The site on this HEPN domain-containing protein from Methanocaldococcaceae poses a problem of mixed chemistry. Its mostly helical surface puts hydrophobic side chains between acidic and basic ones, so a binder has to cover nonpolar surface while accommodating charges of both signs.

Target sequence: MGFKCEEFKEIADNLPNFKSLPNEGRYRAAIGRYYYYTFLTVRDMIYRVDKREDIEKYYSSGLIHSFIRIYLNKFSKNIGSDELNIASMLLSKLHFLRKLADYNTNEKITYKHVLRAKRYSQSIIEILNNLEYNGVVGFETILKHLKEHGKEEGDEYKYFPRV

Starting binder, an 88-residue minibinder: MLLSLLRILRKYKGNPEKVADIFVAVLGDVDDVDDDFFDDGESYESQREQILEAIAALRKEGSETAKRFLAVFEKALAVVEEKIAAEQ

All structures and binding effects described here were computed, not measured. Each candidate carried one change and was compared with the reference, meaning the best design up to that point. Residues numbered below 40 here belong to the binder, and those above 70 to the target.

The first candidate, S4→L, was predicted to make the binder far less potent than the reference. In helix 1, serine had hydrogen-bonded to the target's D82 and N85 while resting against D82 and I86. Leucine's side chain cannot make those bonds, which may be why the binder could no longer be placed reliably.

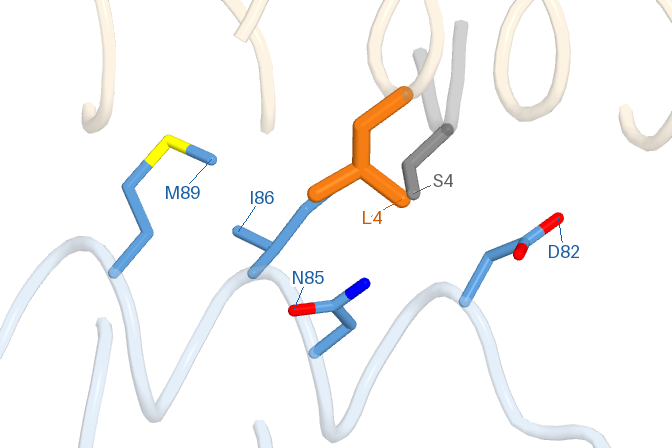
S4→L near target D82, N85, I86 and M89, with the old side chain gray, the new one orange and the target's residues blue. Here and below, any dashes link polar atoms that lie close in one sampled model; the discussion ignores those that don't recur across predictions.

Under K11→F, predicted affinity went down. This helix 1 lysine had formed a salt bridge with E83, whereas phenylalanine found no lasting contact. An aromatic ring was probably a poor substitute for a positive charge opposite a carboxylate.

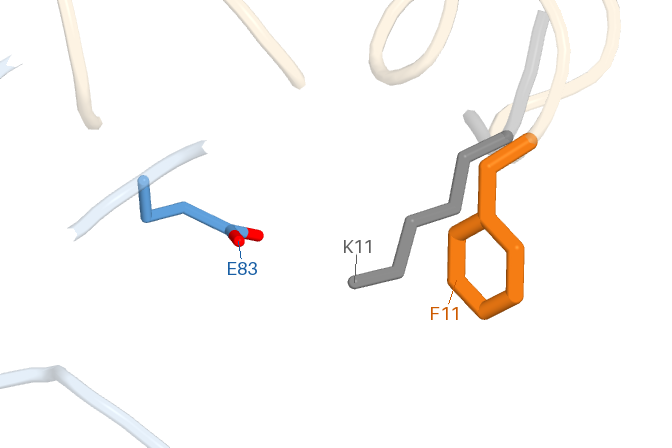
K11→F beside target E83.

With R7→M, the modelled association deteriorated sharply. Arginine, also in helix 1, had both packed against D82 and paired with its charge. Methionine is long and flexible but neutral, and the complex had no dependable pose with it, suggesting that the salt bridge helped to position the helix.

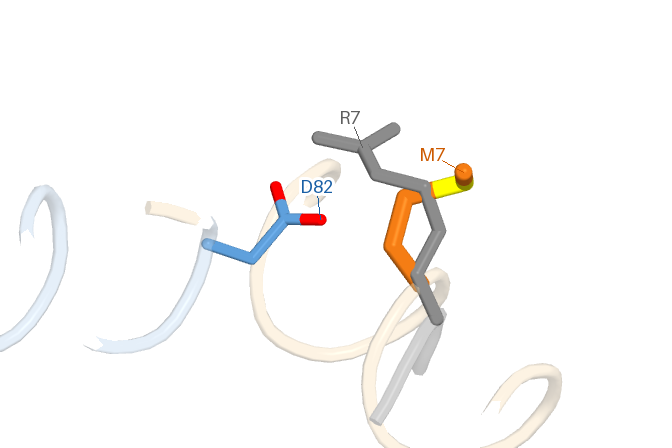
R7→M beside target D82.

K11→E made for a less potent binder in the prediction. The bridge to E83 disappeared, and glutamate made no stable contact in its place. Since neutral and acidic replacements both cost something, the positive charge seemed to be what counted.

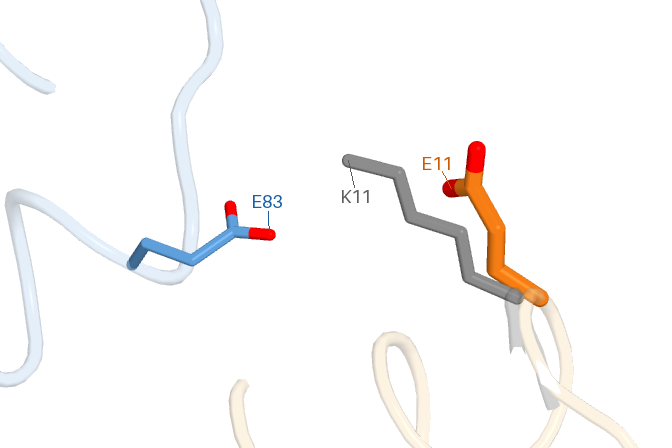
K11→E beside target E83.

Computed affinity fell under S4→R. Arginine packed against D82, N85 and I86, hydrogen-bonded to N85 and formed a salt bridge with D82. Elsewhere, binder D31 packed against K112 and D36 paired with K93. These contacts looked favorable and did not explain the loss.

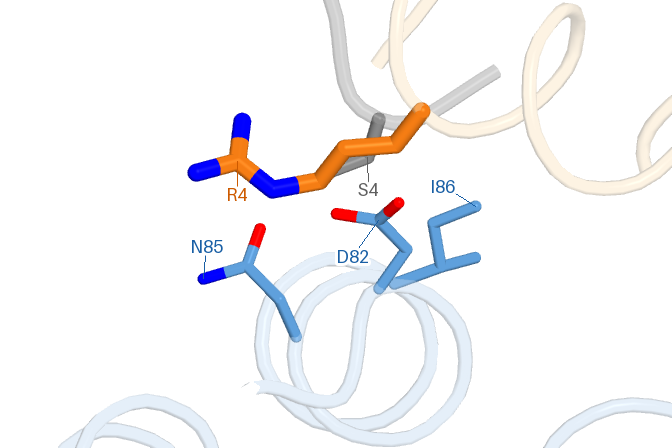
S4→R with target D82, N85 and I86.

With S4→H, the predicted association seemed to weaken. Histidine hydrogen-bonded to D82 and N85 as serine had, and added packing against N85. Both larger polar residues cost less than leucine, yet neither matched serine, so I would infer that this spot preferred a side chain both polar and small.

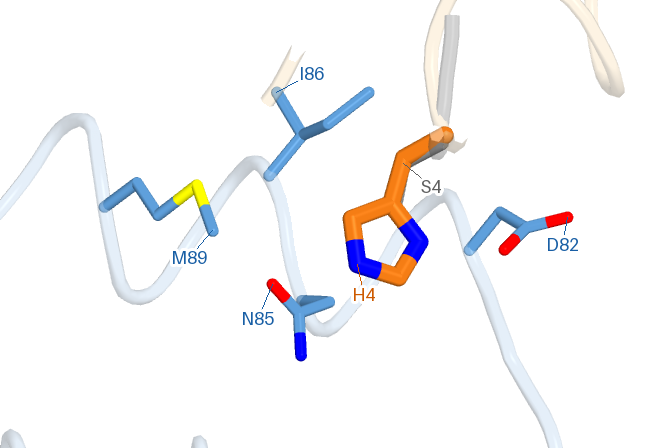
S4→H with target D82, N85, I86 and M89.

A25→L was expected to leave the binder less potent. Alanine, in the loop after helix 2, had packed against L90 and Y120. Leucine kept the backbone hydrogen bond to S123 but lay against S123 and E126 instead. Binder V26 gained contact with I86, while D32 lost its hydrogen bond to Y120. The branched side chain apparently traded hydrophobic neighbors for polar ones.

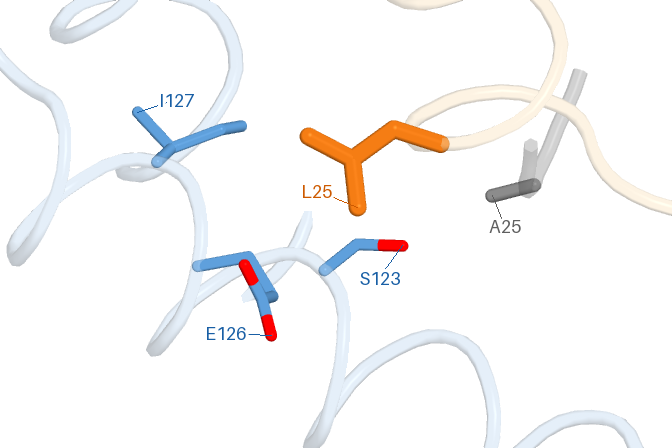
A25→L near target S123, E126 and I127, with the old binder laid onto the new pose.

Under I22→M, predicted affinity went up. Isoleucine in helix 2 had touched E83, whereas methionine lay against E126, I127 and N130, and the backbone of binder V24 gained a hydrogen bond to S123. A longer, unbranched chain plausibly fitted better along that target helix, where I127 offered a hydrophobic partner. This candidate became the reference.

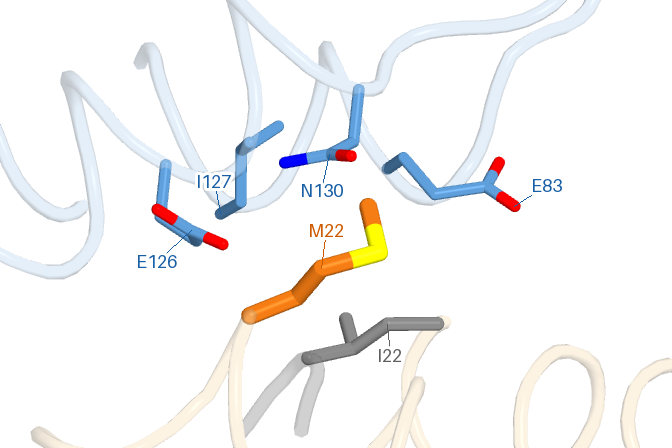
I22→M with target E83, E126, I127 and N130.

With I8→Y, the computed association worsened greatly. Isoleucine in helix 1 had packed against D82 and E83, and tyrosine retained only E83. The K11 salt bridge and the contact between binder F23 and I86 were lost, despite new contacts from M22, A25 and D32. The bulky ring may have disturbed how helix 1 sat against the acidic pair.

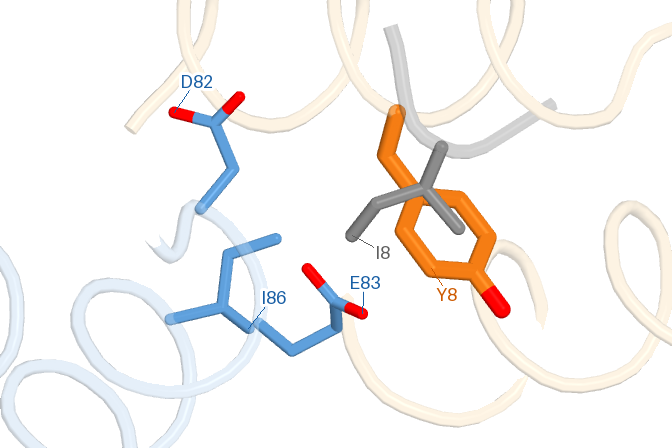
I8→Y with target D82, E83 and I86.

F23→W reduced the binder's predicted potency. Phenylalanine in helix 2 had rested on I86 and I127, and tryptophan kept both while adding E83. However, V24 lost its backbone bond to S123, and V26 replaced A25 against L90. The larger ring probably nudged the neighboring loop out of position.

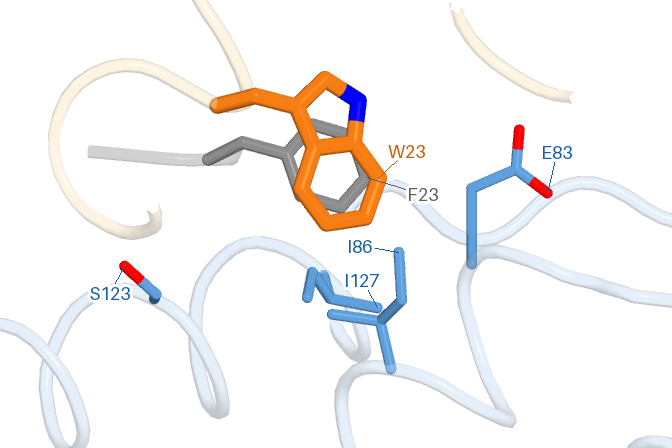
F23→W with target E83, I86, S123 and I127.

Under M1→R, modelled affinity dropped steeply. The N-terminal methionine had covered I86, M89, L90 and K93, and with arginine no reliable binding arrangement emerged. A charged group would be expected to sit badly on that hydrophobic patch, especially beside a lysine.

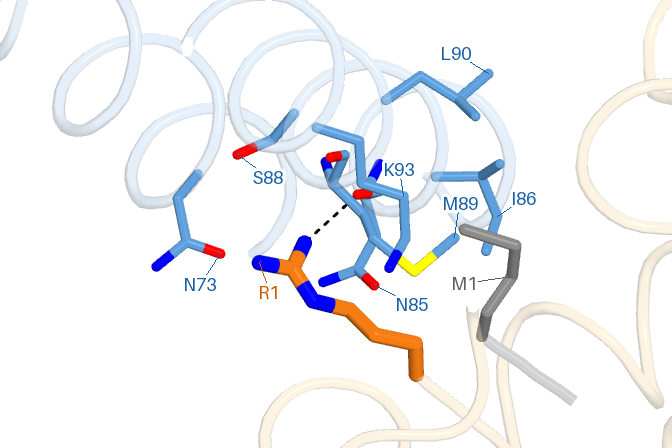
M1→R near target I86, M89, L90 and K93.

With F23→Y, the association was predicted to deteriorate. Tyrosine gave up the packing against I86 and I127 and only grazed S123, while M22 also lost I127. The two rings differ by just a hydroxyl, which was presumably costly to bury between isoleucines.

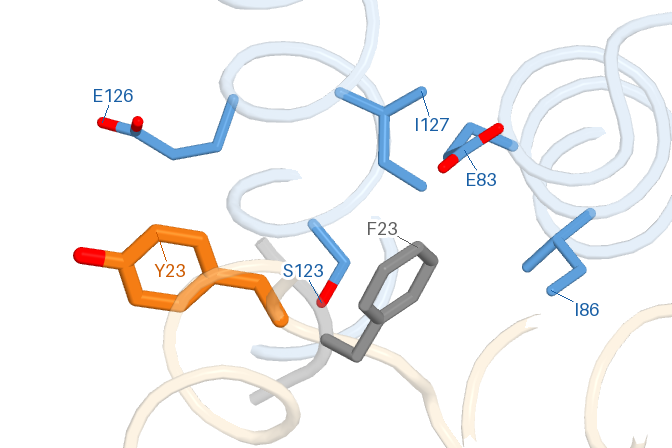
F23→Y with target E83, I86, S123, E126 and I127.

A25→L, now alongside M22, made the binder much less potent in the model. Leucine again kept the backbone bond to S123 and lay against E126, abandoning alanine's contacts with L90, R119 and Y120. M1 also lost L90 and M22 lost I127, so the poor fit seemed to spread to other hydrophobic contacts.

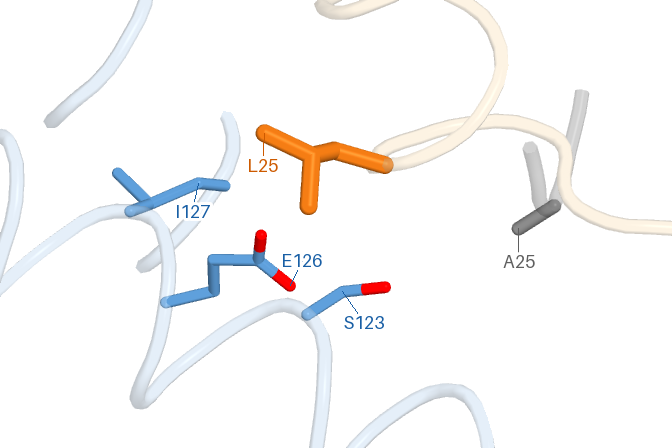
A25→L in the M22 binder near target S123, E126 and I127, with the old binder laid onto the new pose.

Computed affinity rose under G28→D. The loop glycine had hardly reached R119, whereas aspartate packed against it. Binder D29 also gained packing against R116, and D32 a salt bridge with K93. D28 formed no salt bridge itself, but extra negative charge near these basic residues, or a less flexible loop, could have helped. The change joined M22 in the reference.

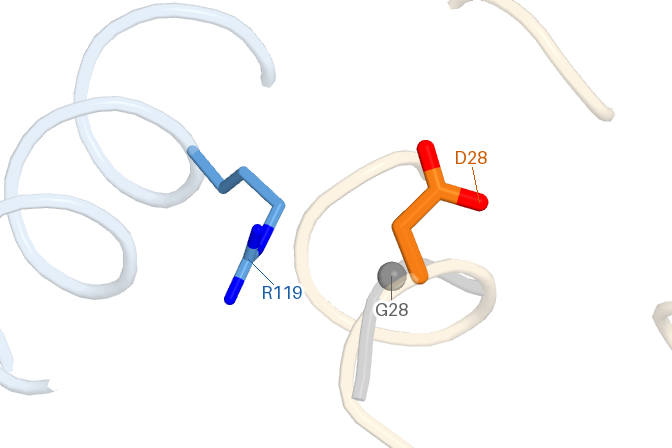
G28→D beside target R119.

With M1→F, the predicted association deteriorated severely. Phenylalanine touched I86, M89 and L90 just as methionine had, so its own contacts did not explain the result. Although M22 gained N130, binder L5 lost I86, and D29 and D32 lost packing against R116. Perhaps the rigid ring shifted the binder where methionine could adapt.

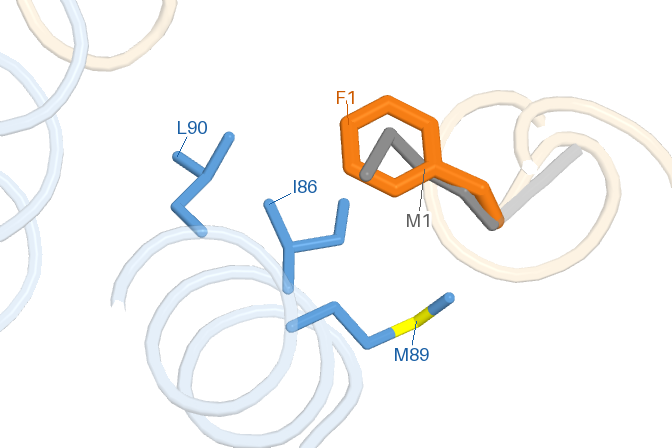
M1→F with target I86, M89 and L90.

A25→F was predicted to make the binder more potent. Phenylalanine kept alanine's packing against L90, R119 and Y120 and its backbone bond to S123, and added packing against I86 and S123. M22 gained N130, though L5, F23 and D29 each lost a contact. Given the leucine results, shape probably mattered more than size, with a flat ring fitting where a branched chain had not. F25 was carried forward with M22 and D28.

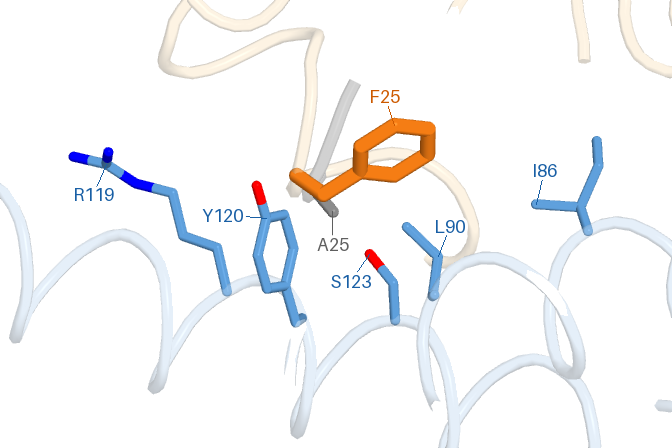
A25→F with target I86, L90, R119, Y120 and S123.

Under R7→F, expected affinity fell a long way. The ring still packed against D82 but could not form the salt bridge, and F25 lost contact with I86. As with methionine at this position, the likeliest cause was the missing positive charge.

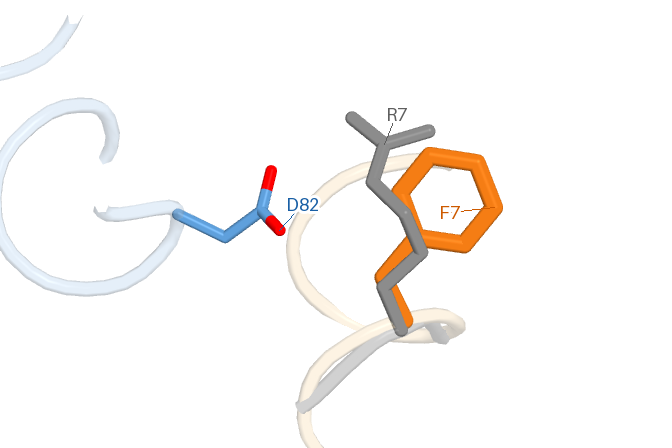
R7→F beside target D82.

With the reversion M22→I, the modelled association seemed to weaken. Isoleucine kept I127 and the backbone bond to S123, but no longer reached E126 or N130. V24 lost its own bond to S123, M1 lost I86, and D32 lost packing against R116. This supported the idea that methionine's reach helped to seat the region, and M22 stayed.

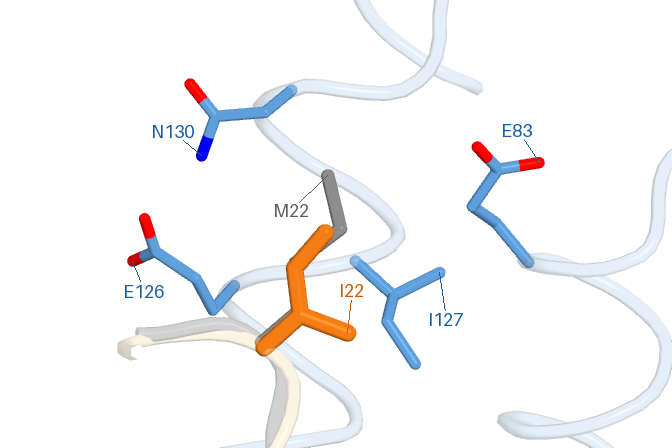
M22→I with target E83, E126, I127 and N130.

The best design overall combined I22→M, G28→D and A25→F. It had a confidently modelled interface and was predicted to bind far better than the starting binder.

Final sequence: MLLSLLRILRKYKGNPEKVADMFVFVLDDVDDVDDDFFDDGESYESQREQILEAIAALRKEGSETAKRFLAVFEKALAVVEEKIAAEQ

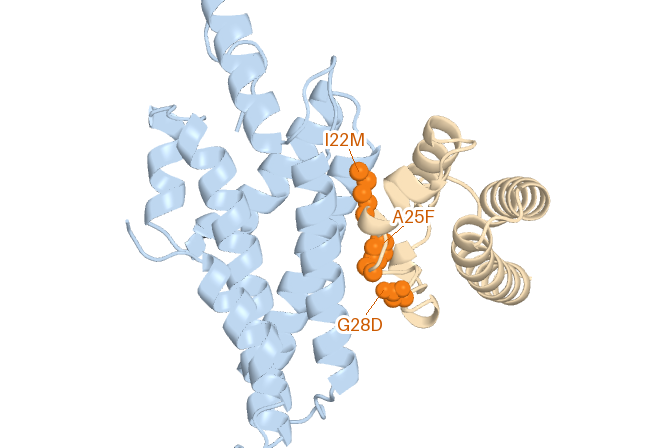
The whole final complex, with the target pale blue, the binder pale orange and the side chains that differ from the start as orange spheres.

At the target's D82, E83 and N85, the predictions favored a small hydrogen-bonding serine at binder position 4, positive charges at 7 and 11, and isoleucine over tyrosine at 8. Across the hydrophobic stretch of I86, M89, L90, Y120 and I127, they favored flexible methionines at 1 and 22 and phenylalanines at 23 and 25, with the backbone of 22, 24 and 25 hydrogen-bonded to S123. Toward K93, R116 and R119, they favored aspartate at 28, within an acidic loop whose D29, D32, D34 and D36 supplied salt bridges but were never varied.

The changes to avoid, on these predictions, were removing the charge at 7 or 11, enlarging 4 or 8, placing arginine or phenylalanine at 1, using tyrosine or tryptophan at 23, and choosing isoleucine at 22 or leucine at 25. Added contacts alone were a poor guide, since the favored side chains also had to suit their spot in shape and charge.